# A helical minibinder against a mycobacterial DUF1876 protein

The target was a DUF1876 domain-containing protein from Mycobacterium.

Target sequence: MTNTITPPADARRVYPWEFDSTGRSRWFDGSACTAGPATMTITGRQYDDGTVLRGVTLQLGDAELLDADEARCLAGVLLAAAGELDRLTPSPGTDRR

Starting binder sequence: SEARAFLDKAWAVLDYLQDNADKYSNKKAIENTIFLAKQTIRQLKAVAEEKGEDDPEYQKLMKDFEKLMKKLMKLLMAN

The two are predicted to dock like this:
């Protein structure tokens, strides 16, 4: 038993705590979406002080060549993922409005 | 299991390469590929525990992992 911190609310899958010289953290996956052969996942890391960092993980799978429609679909998915990151990540500047 | 032992060995190789990535001119590409490979191992272990190694999600993730390892080998050989 290493930590009682609640996983982030957007976490769909949470991985075991990991330890290194910087302390304890755990990875988690948020929402995921596919665009043809590509998979996009919101990926986060939660530290034992409650800090959460999130990003977008993109895996292209088999695709090394996309046609124009696949490229447009991927762009749309990436833009949506960026918007979701913005919604999930409060900004100190935004809060000062 | 044999799959779990394979993943544990792969993890050790990925750690070694991560610690030695500075030796390569394409360091950033190598580090990004290692990150994705490690995330896929985390996913494989979670799915094995939740659903078993015969689940289609596990099999898809294993194919994804193998492709990431092939990409990593290509990046290493590009130096």
């Amino acid at each position: 038993m290493t930590n009682t911190i609640t996983p982030p609310a957007d976490a769909r899958r949470v991985y075991p705590w990991e330890f290194d010289s910087t302390g304890r953290s755990r990875w988690f996956d948020g929402s995921a979406c596919t665009a043809g052969p590509a998979t996009m996942t919101i990926t986060g890391r939660q530290y034992d002080d409650g800090t959460v960092l999130r990003g977008v993980t993109l895996q292209l799978g088999d695709a090394e060549l996309l046609d124009a429609d696949e490229a447009r679909c991927l762009a749309g998915v990436l833009l949506a993922a960026a918007g979701e990151l913005d919604r999930l990540t409060p900004s100190p500047g935004t809060d000062r409005r | 299991s044999e799959a779990r032992a394979f993943l544990d060995k792969a993890w050790a190789v990925l750690d070694y390469l991560q610690d030695n990535a500075d030796k390569y001119s394409n360091k950033k590409a190598i580090e990004n590929t290692i990150f994705l490979a490690k995330q896929t191992i985390r996913q494989l272990k979670a799915v094995a525990e939740e659903k078993g190694e015969d689940d289609p999600e596990y099999q898809k993730l294993m194919k994804d992992f193998e492709k990431l390892m092939k990409k990593l080998m290509k990046l290493l050989m590009a130096n």

All structures and outcomes described here were computed rather than measured, so real binding may differ.

## Helices 2 and 3 against the target's strands

The first variant, K60H, was predicted to bind far worse than the starting design, which remained the template for further mutations. K60, on binder helix 3, had made no steady contact with the target, yet with histidine there the binder had no reliable position. The contacts did not explain this.

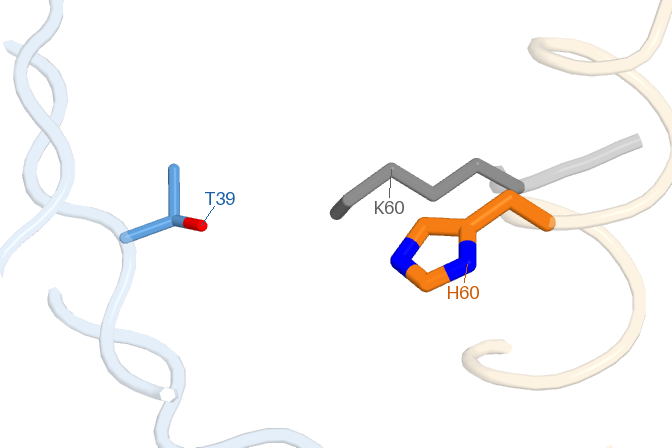
K60H near target T39, with the old side chain gray, the new one orange and target residues blue. The close-ups each come from a single predicted structure, whose polar contacts are dashed; the description keeps to bonds found in a majority of the models.

With F35Y, T40N and Q43K together on helix 2, predicted affinity rose, and this variant became the template. Y35 kept the phenylalanine's packing against target W27 and also reached target T57, packing against it and forming a hydrogen bond. K43 still lay against target Y15 but replaced the glutamine's hydrogen bond to target D29 with a salt bridge. N40, like the threonine, only grazed target Q59, while binder Q39 lost its packing on W27. The new polar pairings plausibly helped, though no single mutation could be credited.

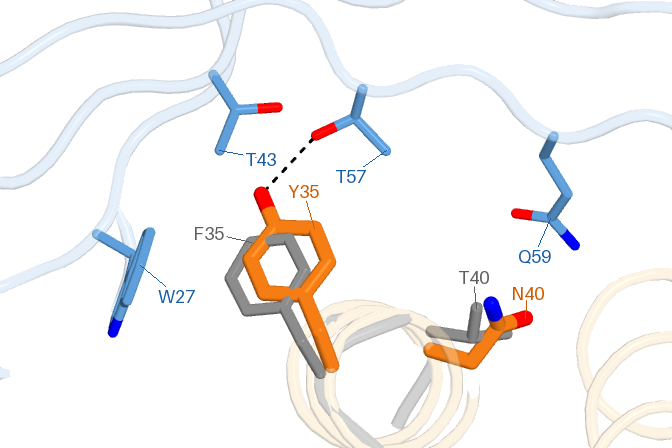
F35Y and T40N with target W27, T43, T57 and Q59.

Combining A46V, K67E and L68A left predicted affinity about the same, and the template was kept. Valine rested on target Y15 as alanine had. On helix 3, E67 gave up the lysine's packing and salt bridge with target D62, and A68 lost the leucine's faint contact with target Q59. These helix 3 contacts seemed dispensable, unless a gain from valine masked their loss.

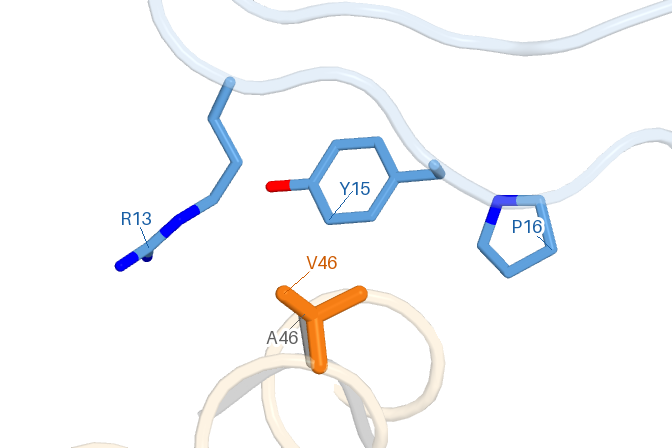
A46V with target R13, Y15 and P16.

## The surface around target Y15, W27 and Q59

K43V made a far poorer predicted binder and was dropped. Lysine had laid its hydrocarbon stem against target Y15 and paired its charged tip with target D29, whereas the valine variant found no dependable pose. A short, nonpolar side chain probably could not serve both the ring and the carboxylate.

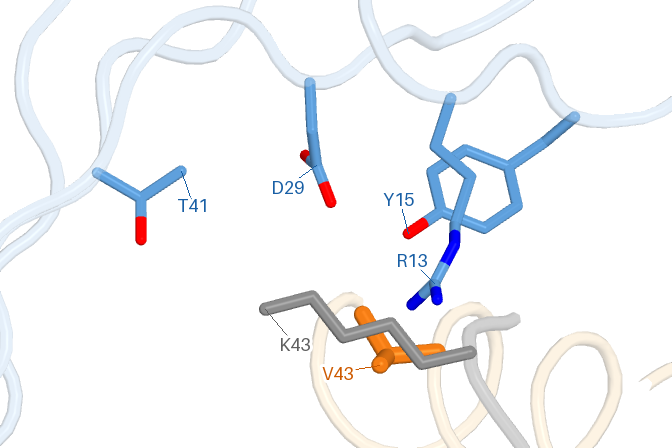
K43V with target R13, Y15, D29 and T41.

Predicted affinity fell sharply with N40R, so asparagine stayed. Both side chains only brushed target Q59, and the differences lay elsewhere. Binder Q39 regained its packing on target W27, but the salt bridges from binder K43 to target D29 and from binder E57 to target R13 disappeared. The long arginine may have shifted the binder away from these partners.

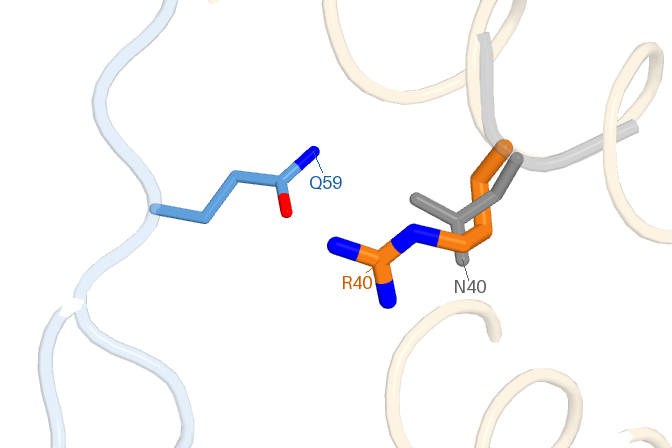
N40R beside target Q59.

The R42L variant was predicted to bind much worse and was set aside. Binder R42 had packed against target Y15 and W27 while forming a salt bridge with target E18. With leucine, no convincing complex emerged. Arginine's flat, charged head suits aromatic rings bordered by an acid, and leucine presumably lacked both the reach and the charge.

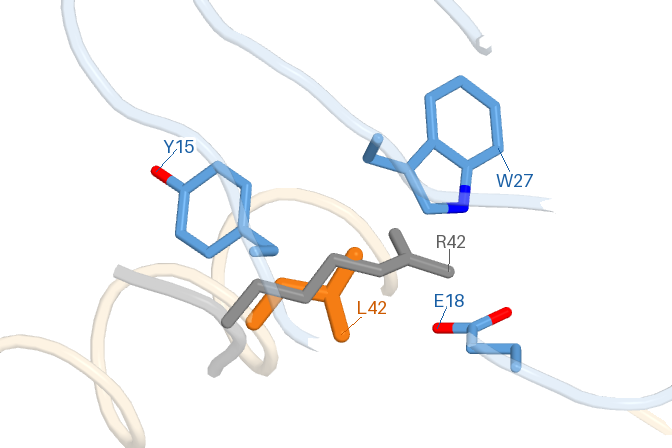
R42L with target Y15, E18 and W27.

D64S, on helix 3, left predicted affinity essentially unchanged and was not adopted. Aspartate and serine each made only glancing contact with target Q59, suggesting that the charge here contributed little.

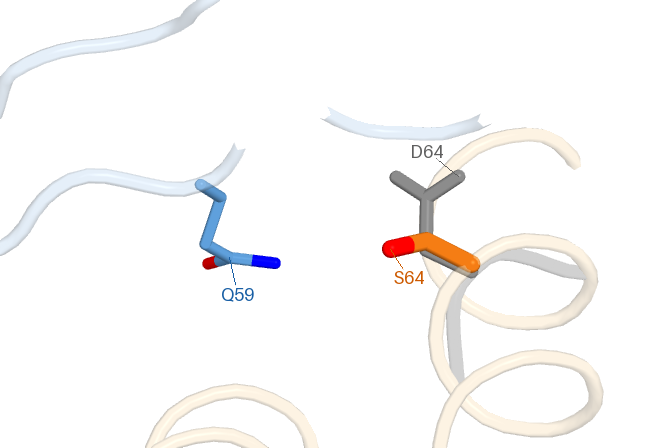
D64S beside target Q59.

Y35F, K43N and E57L together gave a far poorer predicted binder, and the template stood. The variant had no reliable pose. It removed the hydroxyl that bonded to target T57, the positive charge paired with target D29 and the negative charge paired with target R13. Phenylalanine had been compatible with a docked complex in the starting design, which cast suspicion on the other mutations, but their effects could not be separated.

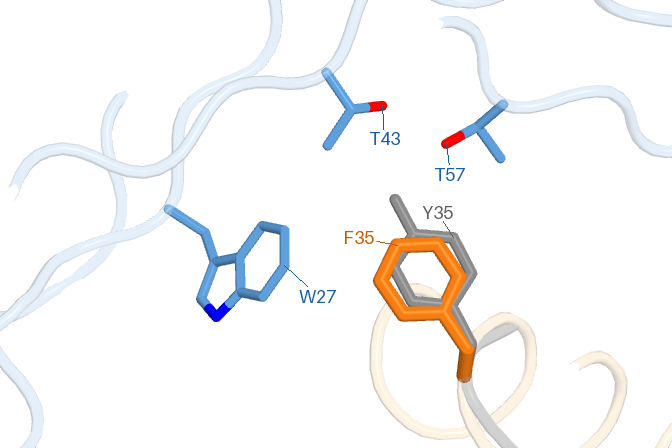
Y35F, laid onto the earlier design's pose, with target W27, T43 and T57.

With Q39A, predicted affinity dropped steeply, and glutamine was retained. Binder Q39 had only lightly touched target W27, D29 and T43. Alanine made no steady contact, and binder Y35, one helical turn away, lost its hydrogen bond to target T57. The glutamine may therefore have helped to seat its neighbour.

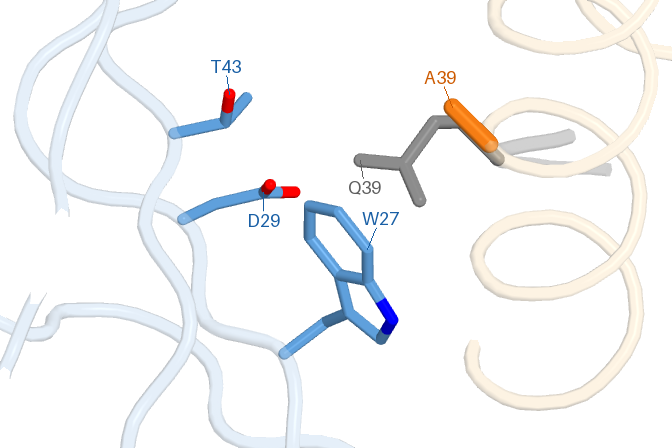
Q39A with target W27, D29 and T43.

## The start of helix 2

The charge reversal K28E produced a better predicted binder, which became the new template. Neither lysine nor glutamate made steady contact with the target, so direct contacts did not account for the gain. An acidic residue near the start of a helix can stabilize it, which offered one possible explanation.

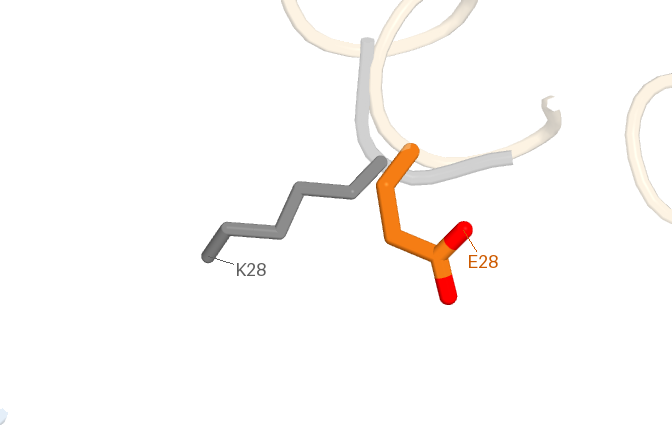
K28E, with no target residue close enough to be drawn.

## The charged sites at target D29 and R13

K43L was predicted to bind far worse than the new template and was discarded. In place of lysine's packing on target Y15 and salt bridge with target D29, the leucine variant had no settled binding mode. Since the longer leucine fared like valine, the missing feature was probably a polar tip, which both lysine and the original glutamine supplied.

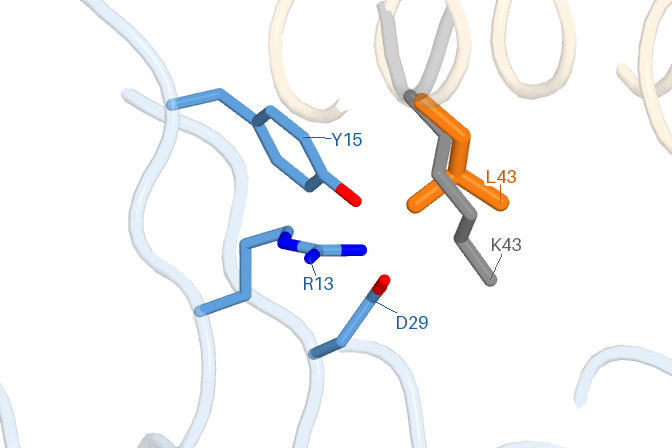
K43L, laid onto the earlier design's pose, with target R13, Y15 and D29.

Predicted affinity also fell heavily with E57W, which was not kept. Binder E57 had formed a salt bridge from helix 3 to target R13, and the tryptophan variant could not be placed with confidence. Although an indole ring can stack against arginine, it apparently could not substitute for the carboxylate here.

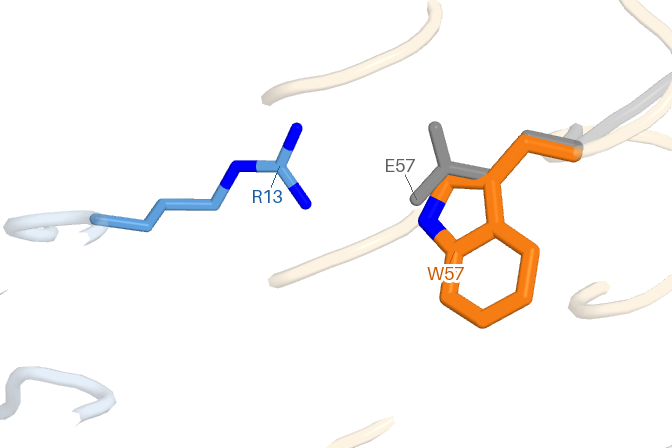
E57W, laid onto the earlier design's pose, beside target R13.

## Along helix 2, from target Q59 to R13

L36T gave a poorer predicted binder, so leucine remained. L36 had skimmed target T57, L58 and Q59. Threonine packed more definitely on Q59, but the salt bridge between binder K43 and target D29 was lost. A side chain branched next to the backbone is less favorable in a helix, and may have disturbed the fit further along.

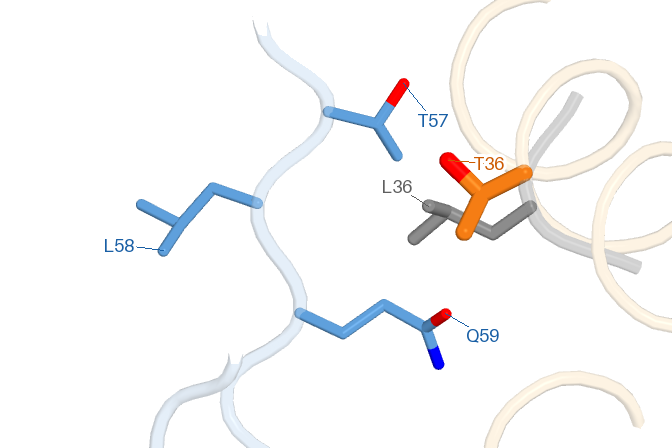
L36T with target T57, L58 and Q59.

For N32R, predicted affinity held about level, and the template was unchanged. Neither residue engaged the target steadily. Binder K43 came close to the like-charged target R13, with no evident net cost.

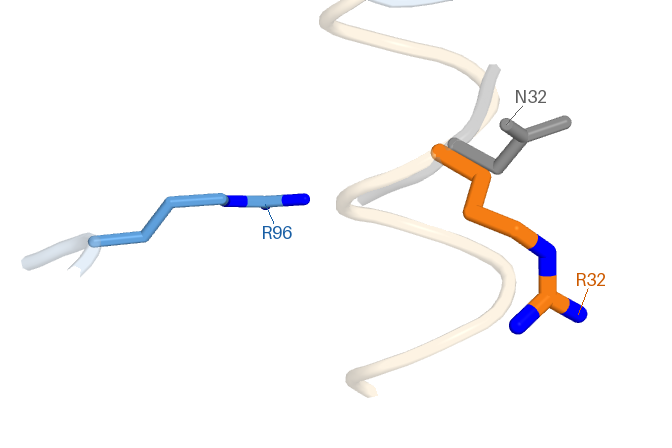
N32R with target R96.

The variant carrying N40D, A46E and E50D was predicted to bind much worse and was abandoned. In the template, N40 by now formed a hydrogen bond to target Q59, A46 packed on target Y15, and E50 paired with target R13. The variant had no trustworthy pose. Placing a charge against the aromatic ring, losing the amide or shortening the acid could each have contributed.

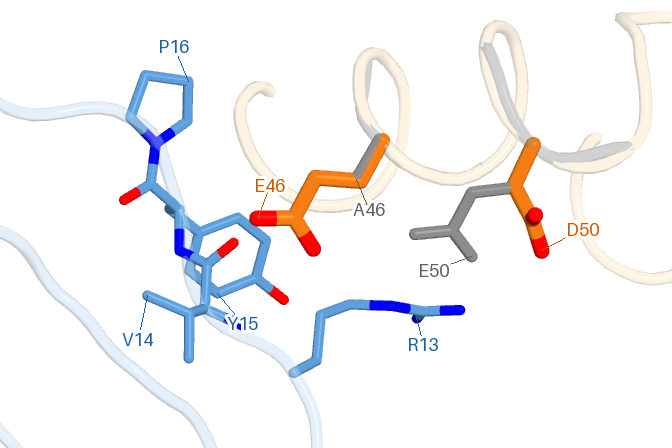
A46E and E50D, laid onto the earlier design's pose, with target R13, V14, Y15 and P16.

With A46Y, predicted affinity rose, and the variant took over as template. Alanine had packed only on target Y15, while tyrosine also covered target R13. The salt bridges from binder K43 to target D29 and from binder E50 to R13 were both lost. A broad ring against aromatic and arginine side chains apparently outweighed these pairs, so neither bridge seemed essential in itself.

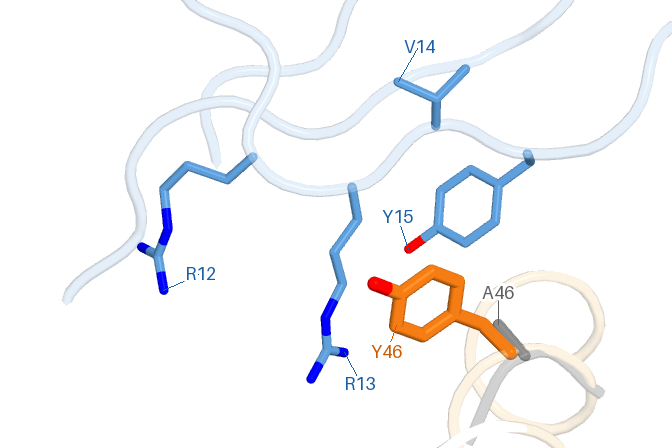
A46Y with target R12, R13, V14 and Y15.

N40E was predicted to bind worse and was not carried forward. Asparagine's hydrogen bond to target Q59 gave way to a marginal contact, and new packing of binder L36 on Q59 did not compensate. Taken with N40R, this suggested that a compact, neutral side chain fitted better than a long one of either charge.

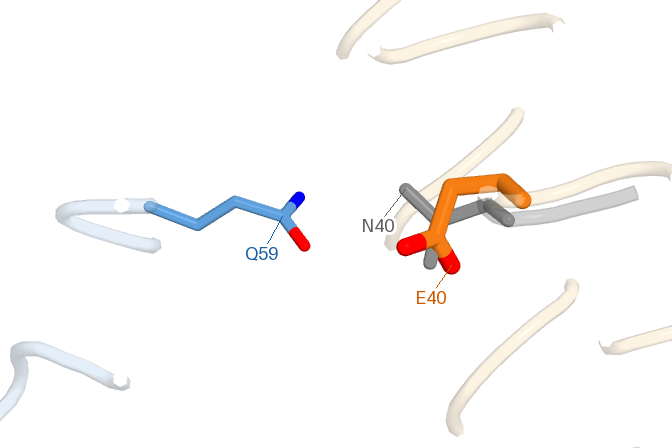
N40E beside target Q59.

## Helix 3 opposite target R13

E57S yielded a far poorer predicted binder, leaving the template in place. Serine could not reproduce the glutamate's salt bridge with target R13, and no reliable complex was obtained. Because a small polar residue fared as badly as bulky tryptophan, the loss of the acid was the likeliest common cause.

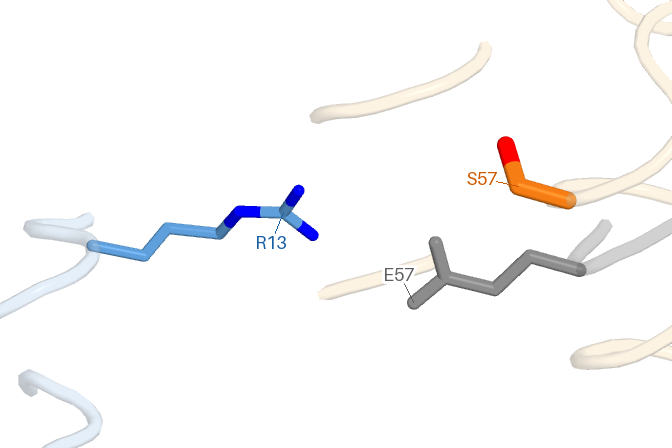
E57S, laid onto the earlier design's pose, beside target R13.

## What the target wants from a binder

The best design carried K28E, F35Y, T40N, Q43K and A46Y. It was predicted to bind far better than the starting design, with a confidently modelled interface.

Final binder sequence: SEARAFLDKAWAVLDYLQDNADKYSNKEAIENTIYLAKQNIRKLKYVAEEKGEDDPEYQKLMKDFEKLMKKLMKLLMAN

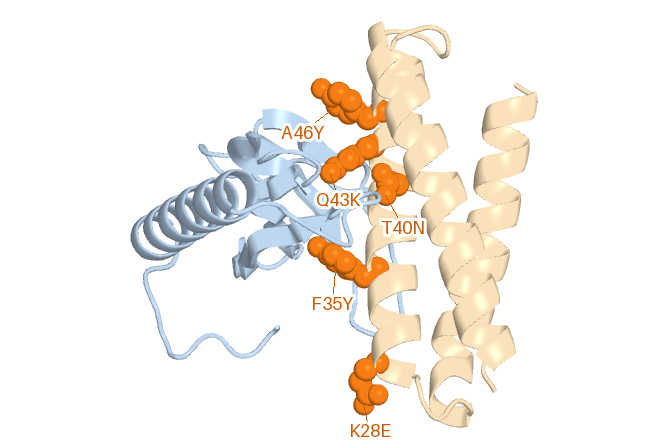
The whole final complex, with the target pale blue, the binder pale orange and side chains that differ from the start as orange spheres.

The predictions favored a helix 2 that covered the target's exposed rings and met the polar groups around them. Binder position 42 called for arginine, spanning target Y15, W27 and E18, and position 46 for tyrosine across target R13 and Y15. Tyrosine at 35 packed on target W27 and bonded to target T57, although its benefit was never isolated. Asparagine suited position 40, opposite target Q59. On helix 3, the strongest preference at the interface was for glutamate at 57, paired with target R13.

The predictions also favored keeping binder L36, Q39 and a long, polar residue at 43, despite their modest contacts in the later designs. Binder E28 was preferred to lysine and K60 to histidine, for reasons the contacts did not reveal. Positions 32 and 64 tolerated the mutations tried, and the bridge from binder K67 to target D62 appeared optional. The changes to avoid were aliphatic replacements at 42 or 43, long charged residues at 40, truncation of Q39 and loss of the acid at 57.